The target is a bacterial BrnT family toxin.

Target sequence: MNFTWNQAKRLANLKKHGLDLADASRVFAGHTLTHPDTRFPYDEALFSTVGLLRVEVEVIAHTETEDAIQVISMRKAERHEREY

Starting nanobody (VHH), numbered sequentially along the chain: QVQLQESGGGLVQAGGSLRLSCTTSGFTLALRIKSWFRQAPGEEREFVGAIRKFTGDTDYADSVKGRFTISRDNAKNTFYLQMNSLKTEDTAVYYCAATLLNIGGPITASDMQYWGQGTQVTVSS

Predicted complex (target, then binder):
């Protein structure tokens, strides 16, 4: 599986959330649950993945093909999202 | 929102071969593990094998290792169980199953979120 990101979005995510999109592959290597991103119902190619980076639950917005994941954003999960 | 349907079951003589197909539909790109289970009459459902999306790694029950092979055709949204050197003890209903969970350890039936209806495989002596 190949992981990609837009560099401008990577820098913005680091500034806004303190998280580096380049670390997303470490989240996907662990236990995860993935579903369509409900914030964007018109784009069925968008997904939201919940998993762990170290000890924190993260939510990753991404696109996906059979062999690639494009990482769009990564943030800490909200309380209701941790209850998965 | 994910649907699975098996096909390809039937009657076959011991030593023969059979290929099962599982066609997936819905939001299938997010499926992390695609698997085969089987159930003989009066027995619990048992793991046969699985393929993992991210690594392409396959894993098999010891009883079928070397005889059964899982493959996939992503263009057709289909994955397969190739069964060779069939034995009478392989007689069972075969189920395909899948999950959105990515897990690293042993795969069990409780990990699966979506199941097919099953297809009968009967191996005669």
């Amino acid at each position: 599986m190949n992981f990609t990101w837009n560099q401008a979005k990577r820098l913005a995510n680091l500034k806004k959330h303190g998280l580096d999109l380049a670390d997303a592959s470490r989240v996907f290597a662990g236990h995860t649950l993935t579903h369509p991103d409900t914030r964007f119902p018109y784009d069925e190619a968008l997904f939201s993945t919940v998993g762990l980076l170290r000890v924190e639950v993260e939510v990753i917005a991404h696109t996906e093909t059979e062999d690639a994941i494009q990482v769009i954003s990564m943030r800490k999960a909200e309380r209701h999202e941790r209850e998965y | 929102q994910v649907q699975l349907q098996e096909s390809g079951g039937g009657l076959v003589q011991a030593g023969g071969s059979l290929r099962l197909s599982c066609t997936t539909s819905g939001f299938t790109l997010a499926l992390r593990i695609k698997s085969w289970f089987r159930q003989a009459p009066g027995e619990e459902r048992e793991f046969v094998g699985a393929i993992r999306k991210f690594t392409g790694d396959t894993d098999y029950a010891d009883s079928v290792k070397g005889r059964f092979t899982i493959s996939r055709d992503n263009a057709k949204n289909t994955f397969y169980l190739q069964m060779n050197s069939l034995k009478t003890e392989d007689t069972a209903v075969y189920y395909c199953a899948a999950t959105l969970l990515n897990i690293g350890g042993p795969i069990t039936a409780s990990d699966m979120q979506y199941w097919g209806q099953g297809t009968q495989v009967t191996v005669s002596s």

All structures and binding effects described here were computed, and none was measured.

## Candidate 1: A30H

The first edit put histidine in place of the binder's A30, a CDR1 residue that rested against target T34 and F47. Predicted affinity fell sharply, and the starting design remained the current lead. The variant could not be placed on the target with confidence, so its contacts are unknown, but an imidazole ring was probably too large for a space that suited a methyl group.

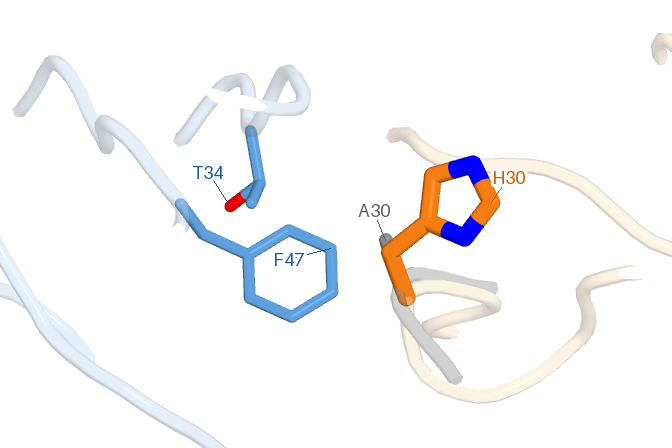
A30H beside target T34 and F47, with the old side chain in gray, the new one in orange and target residues in blue. Only one of the repeated predictions is pictured each time, with dashes for its possible hydrogen bonds; the text goes by what most predictions agree on, which may be fewer bonds.

## Candidate 2: F27P

Also in CDR1, the binder's F27 leaned on target P36. Changing it to proline left predicted affinity about the same, and the edit was not kept. The proline made no lasting contact with the target, which suggests that the aromatic ring had been contributing little.

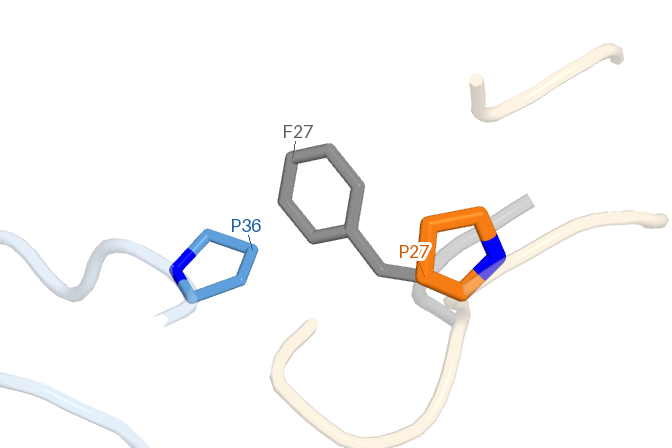
F27P shown with target P36.

## Candidate 3: L101I

In CDR3, the binder's L101 lay against target L33 and was swapped for its isomer, isoleucine. The edit was computed to be roughly neutral, so the current lead stood. Isoleucine met target H31 instead, while the binder's I103 lost its own contact with that histidine. The contacts seem to have been reshuffled without a net gain.

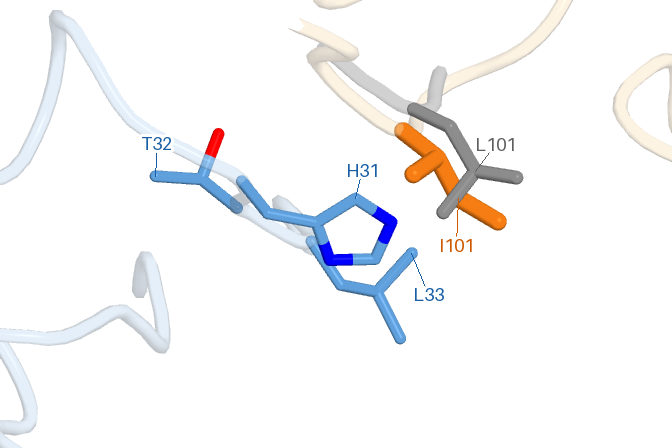
L101I with target H31, T32 and L33.

## Candidate 4: G104P

Proline replaced the binder's G104, a CDR3 glycine that only grazed target H31. Predicted affinity rose, and this candidate became the current lead.

The proline ring settled against target G30 and H31, and the binder's K53 picked up a contact with target M1. Proline offers a nonpolar surface and restricts the backbone, so it may have both improved the fit and steadied the loop.

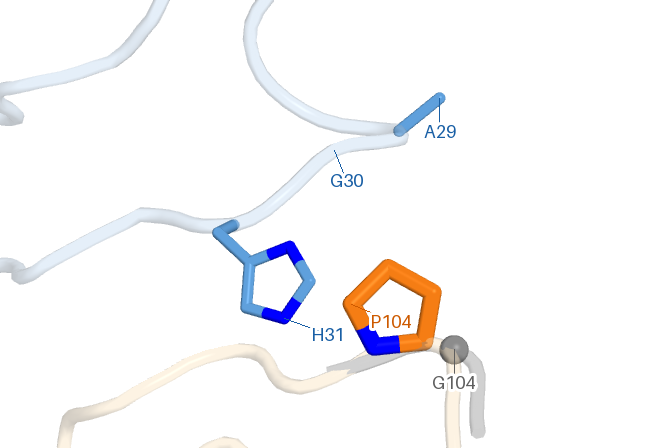
G104P with target A29, G30 and H31.

## Candidate 5: Q113H

Near the end of CDR3, the binder's Q113, which lightly brushed target L33, was changed to histidine. The result was a better predicted binder, and Q113H joined G104P in the current lead.

Histidine touched target L33 just as lightly, although the binder's R32 now also lay against target T34. The contacts at the edited position do not explain the gain, which may have been indirect.

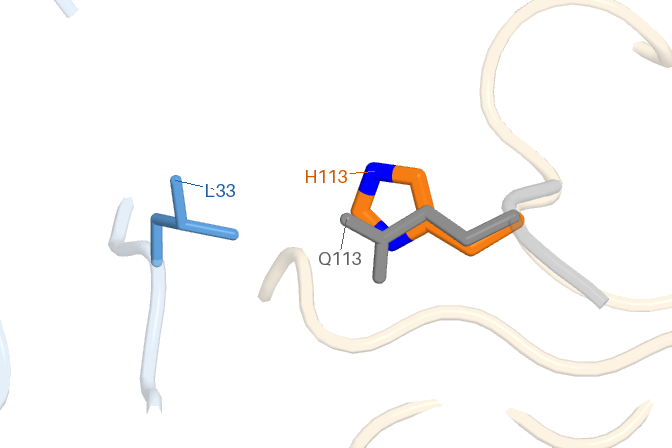
Q113H beside target L33.

## Candidate 6: L101V

This edit shortened the binder's L101, the CDR3 leucine against target L33, to valine. It was computed to be unfavorable and was dropped.

Valine only skimmed target T32 and L33, and a backbone hydrogen bond between the binder's F54 and target M1 disappeared. Since isoleucine had been tolerated, the likely problem was valine's shorter reach and not its branching.

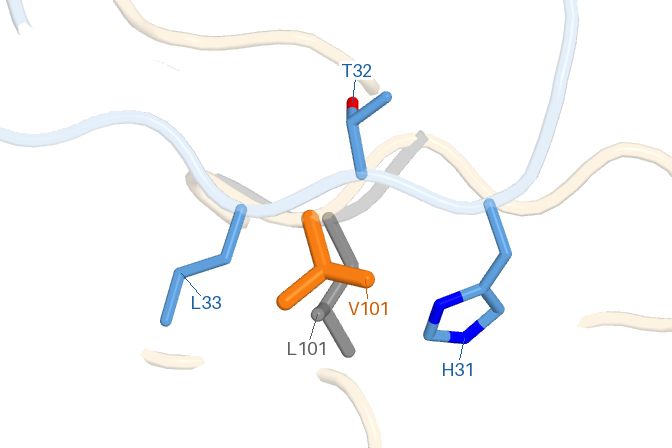
L101V with target H31, T32 and L33.

## Candidate 7: P104N

The binder's P104, seated against target G30 and H31, was exchanged for asparagine. Predicted affinity fell, so proline stayed.

Asparagine hydrogen-bonded to the backbone of target A29, and its own backbone bonded to target H31, but the binder's F54 lost its backbone bond to target M1. New hydrogen bonds must pay for the water they displace, and these apparently did not make up for proline's fit and stiffness.

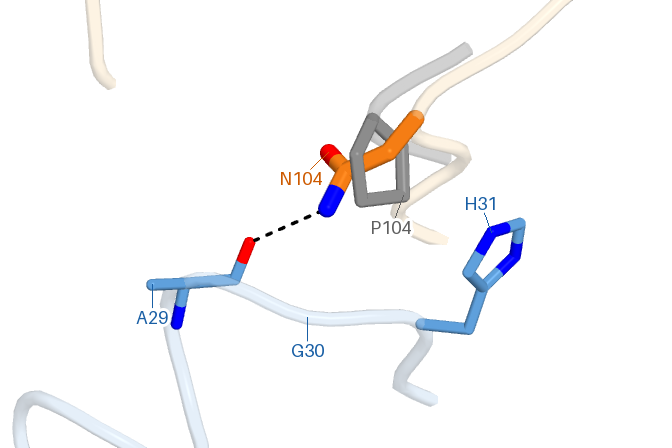
P104N with target A29, G30 and H31.

## Candidate 8: N102Y

Tyrosine was tried at the binder's N102 in CDR3. The asparagine side chain had hydrogen-bonded to the backbone of target F28 and G30, while its main chain paired with that of target T32. This candidate was a far poorer predicted binder than the current lead.

Tyrosine kept only the main-chain pairing, and elsewhere the binder's F27 gained a contact with target E44. The lost bonds could have mattered, as could the difficulty of fitting a large ring so close to the target's backbone.

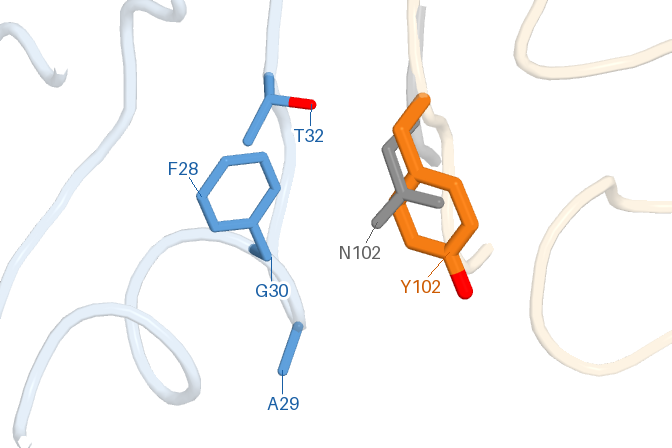
N102Y with target F28, A29, G30 and T32.

## Candidate 9: K53Y

In CDR2, the binder's K53 formed a salt bridge with target E64, hydrogen-bonded to the backbone of target T65 and touched target M1 and E66. Replacing it with tyrosine was computed to be strongly unfavorable.

Tyrosine still reached target M1 and T65, but offered E64 only a neutral hydrogen bond. The binder's L29 also came away from target T65 and E66, and its F54 lost the backbone bond to target M1. This acidic patch probably favors a flexible, positively charged side chain.

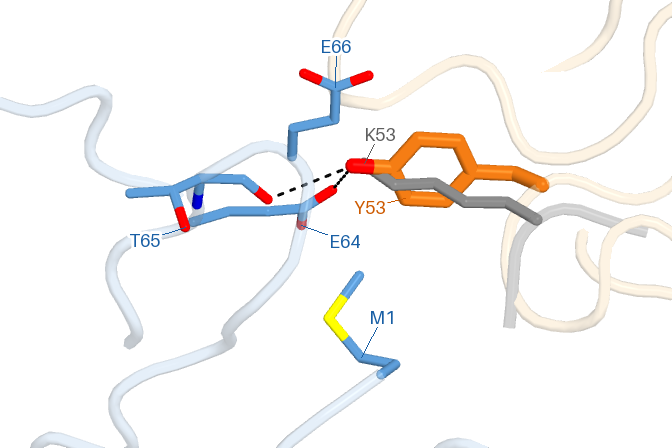
K53Y with target M1, E64, T65 and E66.

## Candidate 10: P104G

Here the binder's P104, in contact with target G30 and H31, went back to glycine while Q113H stayed in place. Predicted affinity fell relative to the current lead.

Glycine made only glancing contact with target H31, and the backbone bond between binder F54 and target M1 was lost. The proline ring therefore still appeared useful with Q113H present.

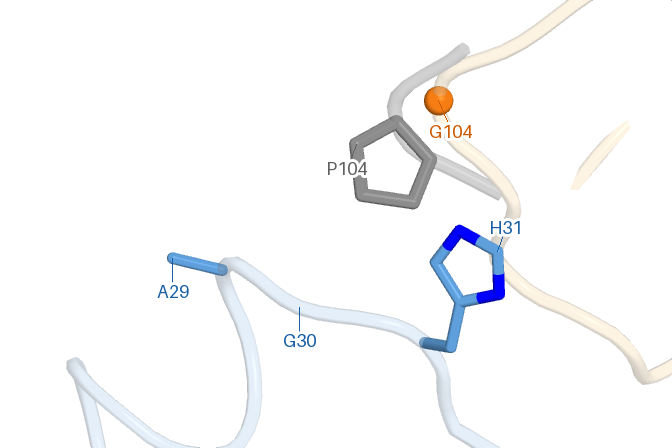
P104G with target A29, G30 and H31.

## Candidate 11: R32H

Histidine replaced the binder's R32, a CDR1 arginine that lay against target T34, hydrogen-bonded to it and formed a salt bridge with target E64. The edit gave a poorer predicted binder and was not carried forward.

Histidine touched both target residues and hydrogen-bonded to E64, but the salt bridge and the bond to T34 were gone. Being shorter and mostly uncharged, it was probably only a partial substitute for arginine.

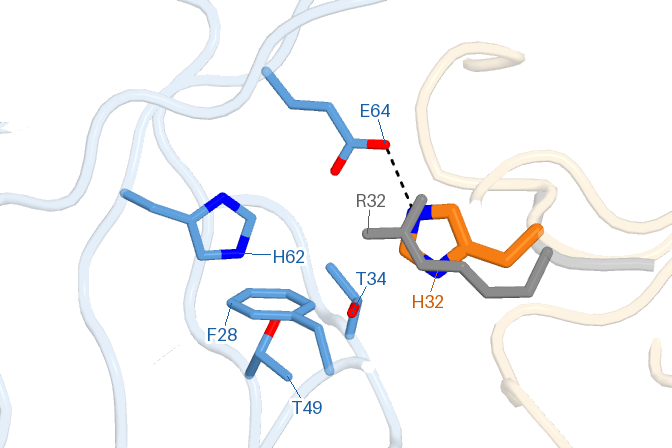
R32H with target F28, T34, T49, H62 and E64.

## Candidate 12: F54W

The binder's F54 in CDR2 nestled among target M1, F28 and I69, with a backbone hydrogen bond to M1. When it was enlarged to tryptophan, predicted affinity fell.

Tryptophan still touched target M1 and I69, but lost both the F28 contact and the backbone bond. The larger ring system likely could not sit in this hydrophobic patch without displacing the loop.

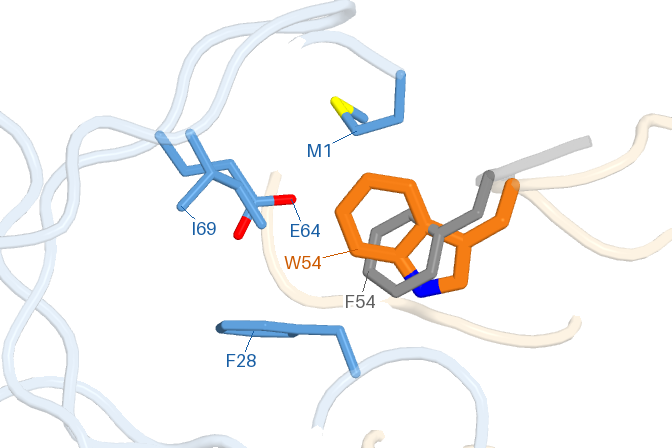
F54W with target M1, F28, E64 and I69.

## Candidate 13: F54L

The same binder phenylalanine, set against target M1, F28 and I69, was next changed to leucine. This edit was computed to be favorable and entered the current lead alongside G104P/Q113H.

Leucine gave up target I69 but kept the contacts with M1 and F28, as well as the backbone bond to M1. A smaller, more adaptable hydrophobic side chain may have fitted with less strain, even though it touched less of the target.

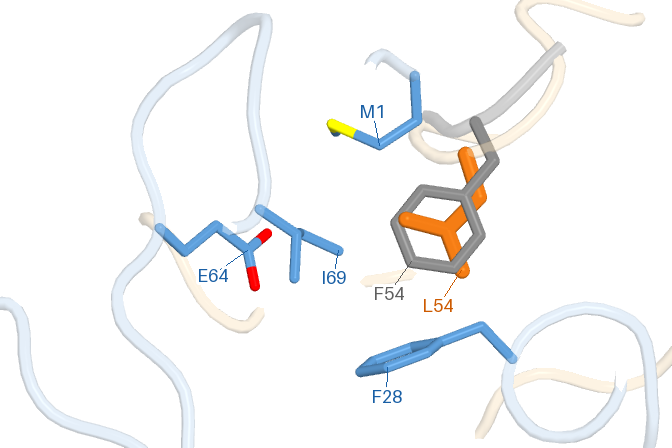
F54L with target M1, F28, E64 and I69.

## Candidate 14: N102G

Glycine removed the side chain of the binder's N102, which had hydrogen-bonded to the backbone of target F28 and G30. Predicted affinity was essentially unchanged, and the current lead kept asparagine.

Glycine preserved the main-chain pairing with target T32 and made a further hydrogen bond to that residue through its backbone. Asparagine's side-chain bonds thus looked replaceable, which points to bulk as the likelier trouble with N102Y.

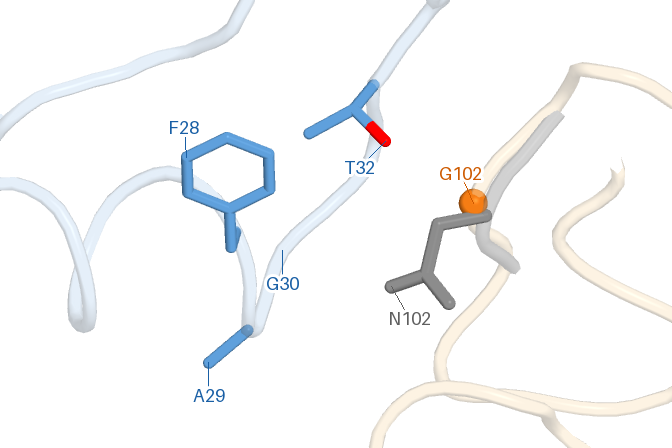
N102G with target F28, A29, G30 and T32.

## Candidate 15: L54G

The binder's L54, which touched target M1 and F28 and bonded to the M1 backbone, was cut back to glycine. This made a poorer predicted binder, so leucine was retained.

Glycine scarcely reached target M1 and E66 and lacked the backbone bond, though the binder's K53 gained a close contact with target E64. Taken with phenylalanine and tryptophan, the result suggests that this site needs hydrophobic filling of moderate size.

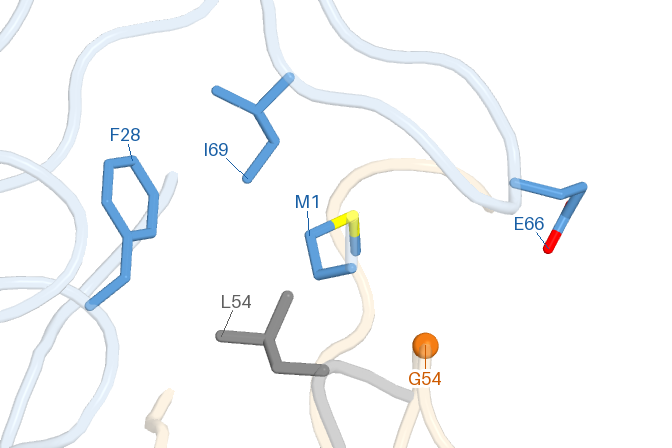
L54G with target M1, F28, E66 and I69.

## Candidate 16: A30P

Proline was substituted for the binder's A30, the CDR1 alanine next to target T34 and F47. The change was computed to be unfavorable.

Proline kept both contacts and added target E64, but its neighbors shifted. The binder's L29 moved from target T65 and E66 to P36, and its R32 no longer lay snugly against target T34. As with histidine, a residue larger than alanine seemed hard to accommodate, and proline may also have bent the loop.

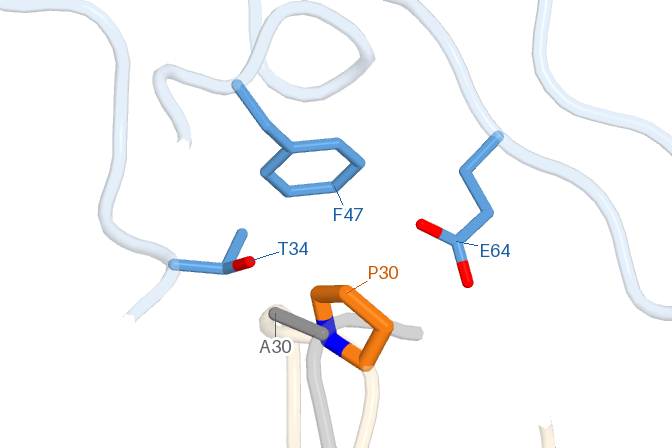
A30P with target T34, F47 and E64.

## Candidate 17: P104A

Alanine took the place of the binder's P104, whose ring rested on target G30 and H31. Predicted affinity fell, and the edit was set aside.

The methyl group made only faint contact with target A29 and H31. With glycine, asparagine and alanine all behind proline, the advantage probably came from the ring's particular shape and its restraint on the backbone.

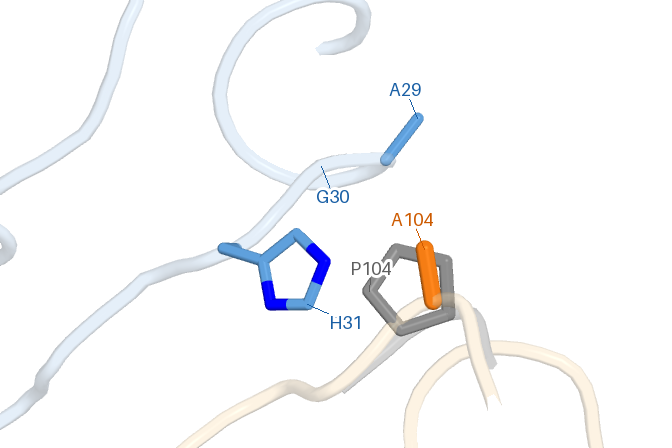
P104A with target A29, G30 and H31.

## Candidate 18: L29T

In CDR1, the binder's L29 touched target F47, T65 and E66 and was changed to the smaller, more polar threonine. The candidate was about as good a predicted binder as the current lead, which stayed in place.

Threonine held on to target F47 and traded T65 and E66 for E64. This position appears able to sit against the target in more than one way.

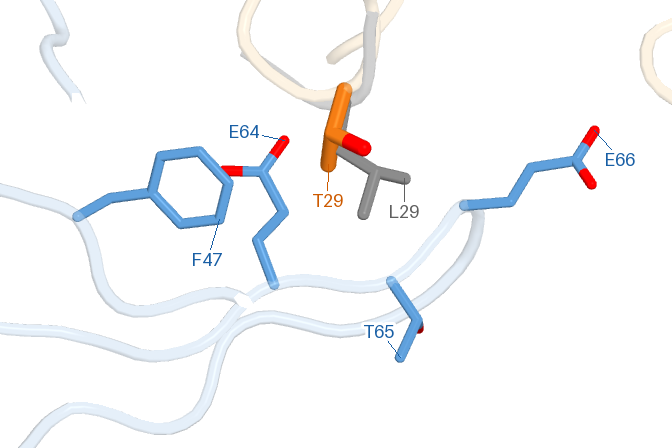
L29T with target F47, E64, T65 and E66.

## Candidate 19: R32Q

Glutamine replaced the binder's R32, the arginine hydrogen-bonded to target T34 and salt-bridged to target E64. Predicted affinity fell steeply.

Glutamine still touched target T34 but made neither polar interaction. The binder's L29 lost target T65 and E66, and its K53 lost the bond to the T65 backbone, although its I103 gained a contact with target H31. Losing the link to target E64 may have loosened this whole region, which would explain why histidine, still bonded there, cost less.

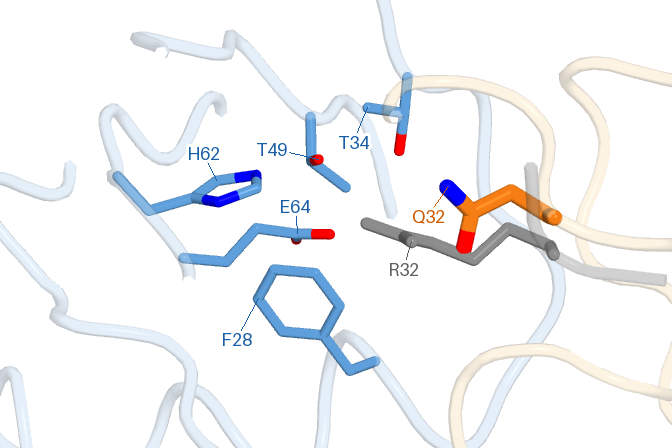
R32Q with target F28, T34, T49, H62 and E64.

## The final design

The best design overall carried F54L/G104P/Q113H. It was a far better predicted binder than the starting nanobody, and its interface was modelled with confidence.

Final sequence: QVQLQESGGGLVQAGGSLRLSCTTSGFTLALRIKSWFRQAPGEEREFVGAIRKLTGDTDYADSVKGRFTISRDNAKNTFYLQMNSLKTEDTAVYYCAATLLNIPGPITASDMHYWGQGTQVTVSS

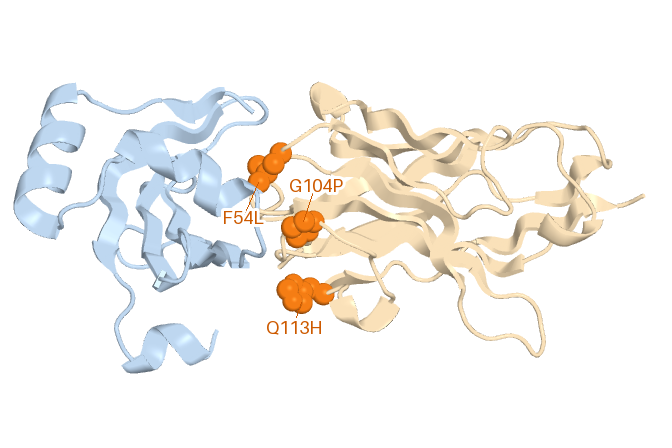
The final complex, with the target in pale blue, the binder in pale orange and the side chains of F54L/G104P/Q113H as orange spheres.

## What this target wants from a binder

The predictions favor long, positively charged side chains at binder positions 32 and 53, where arginine and lysine both paired with target E64. Nearby, they favor a small residue at binder position 30, against target T34 and F47, and a medium-sized hydrophobic one at 54, where leucine met target M1 and F28.

In CDR3, the modelled interface used backbone pairing, with binder L100 bonded to target T34 and binder N102 to target T32. Around that pairing, the predictions favor leucine or isoleucine at binder position 101, asparagine or glycine at 102, and proline at 104. Histidine is preferred to glutamine at 113, for reasons the contacts leave unclear. Binder positions 27 and 29 each tolerated the one substitution tried.

For predicted affinity, the binder changes to avoid are removing the charge at 32 or 53, adding bulk at 30 or 102, shortening 101, replacing the proline at 104, and making 54 either very large or very small.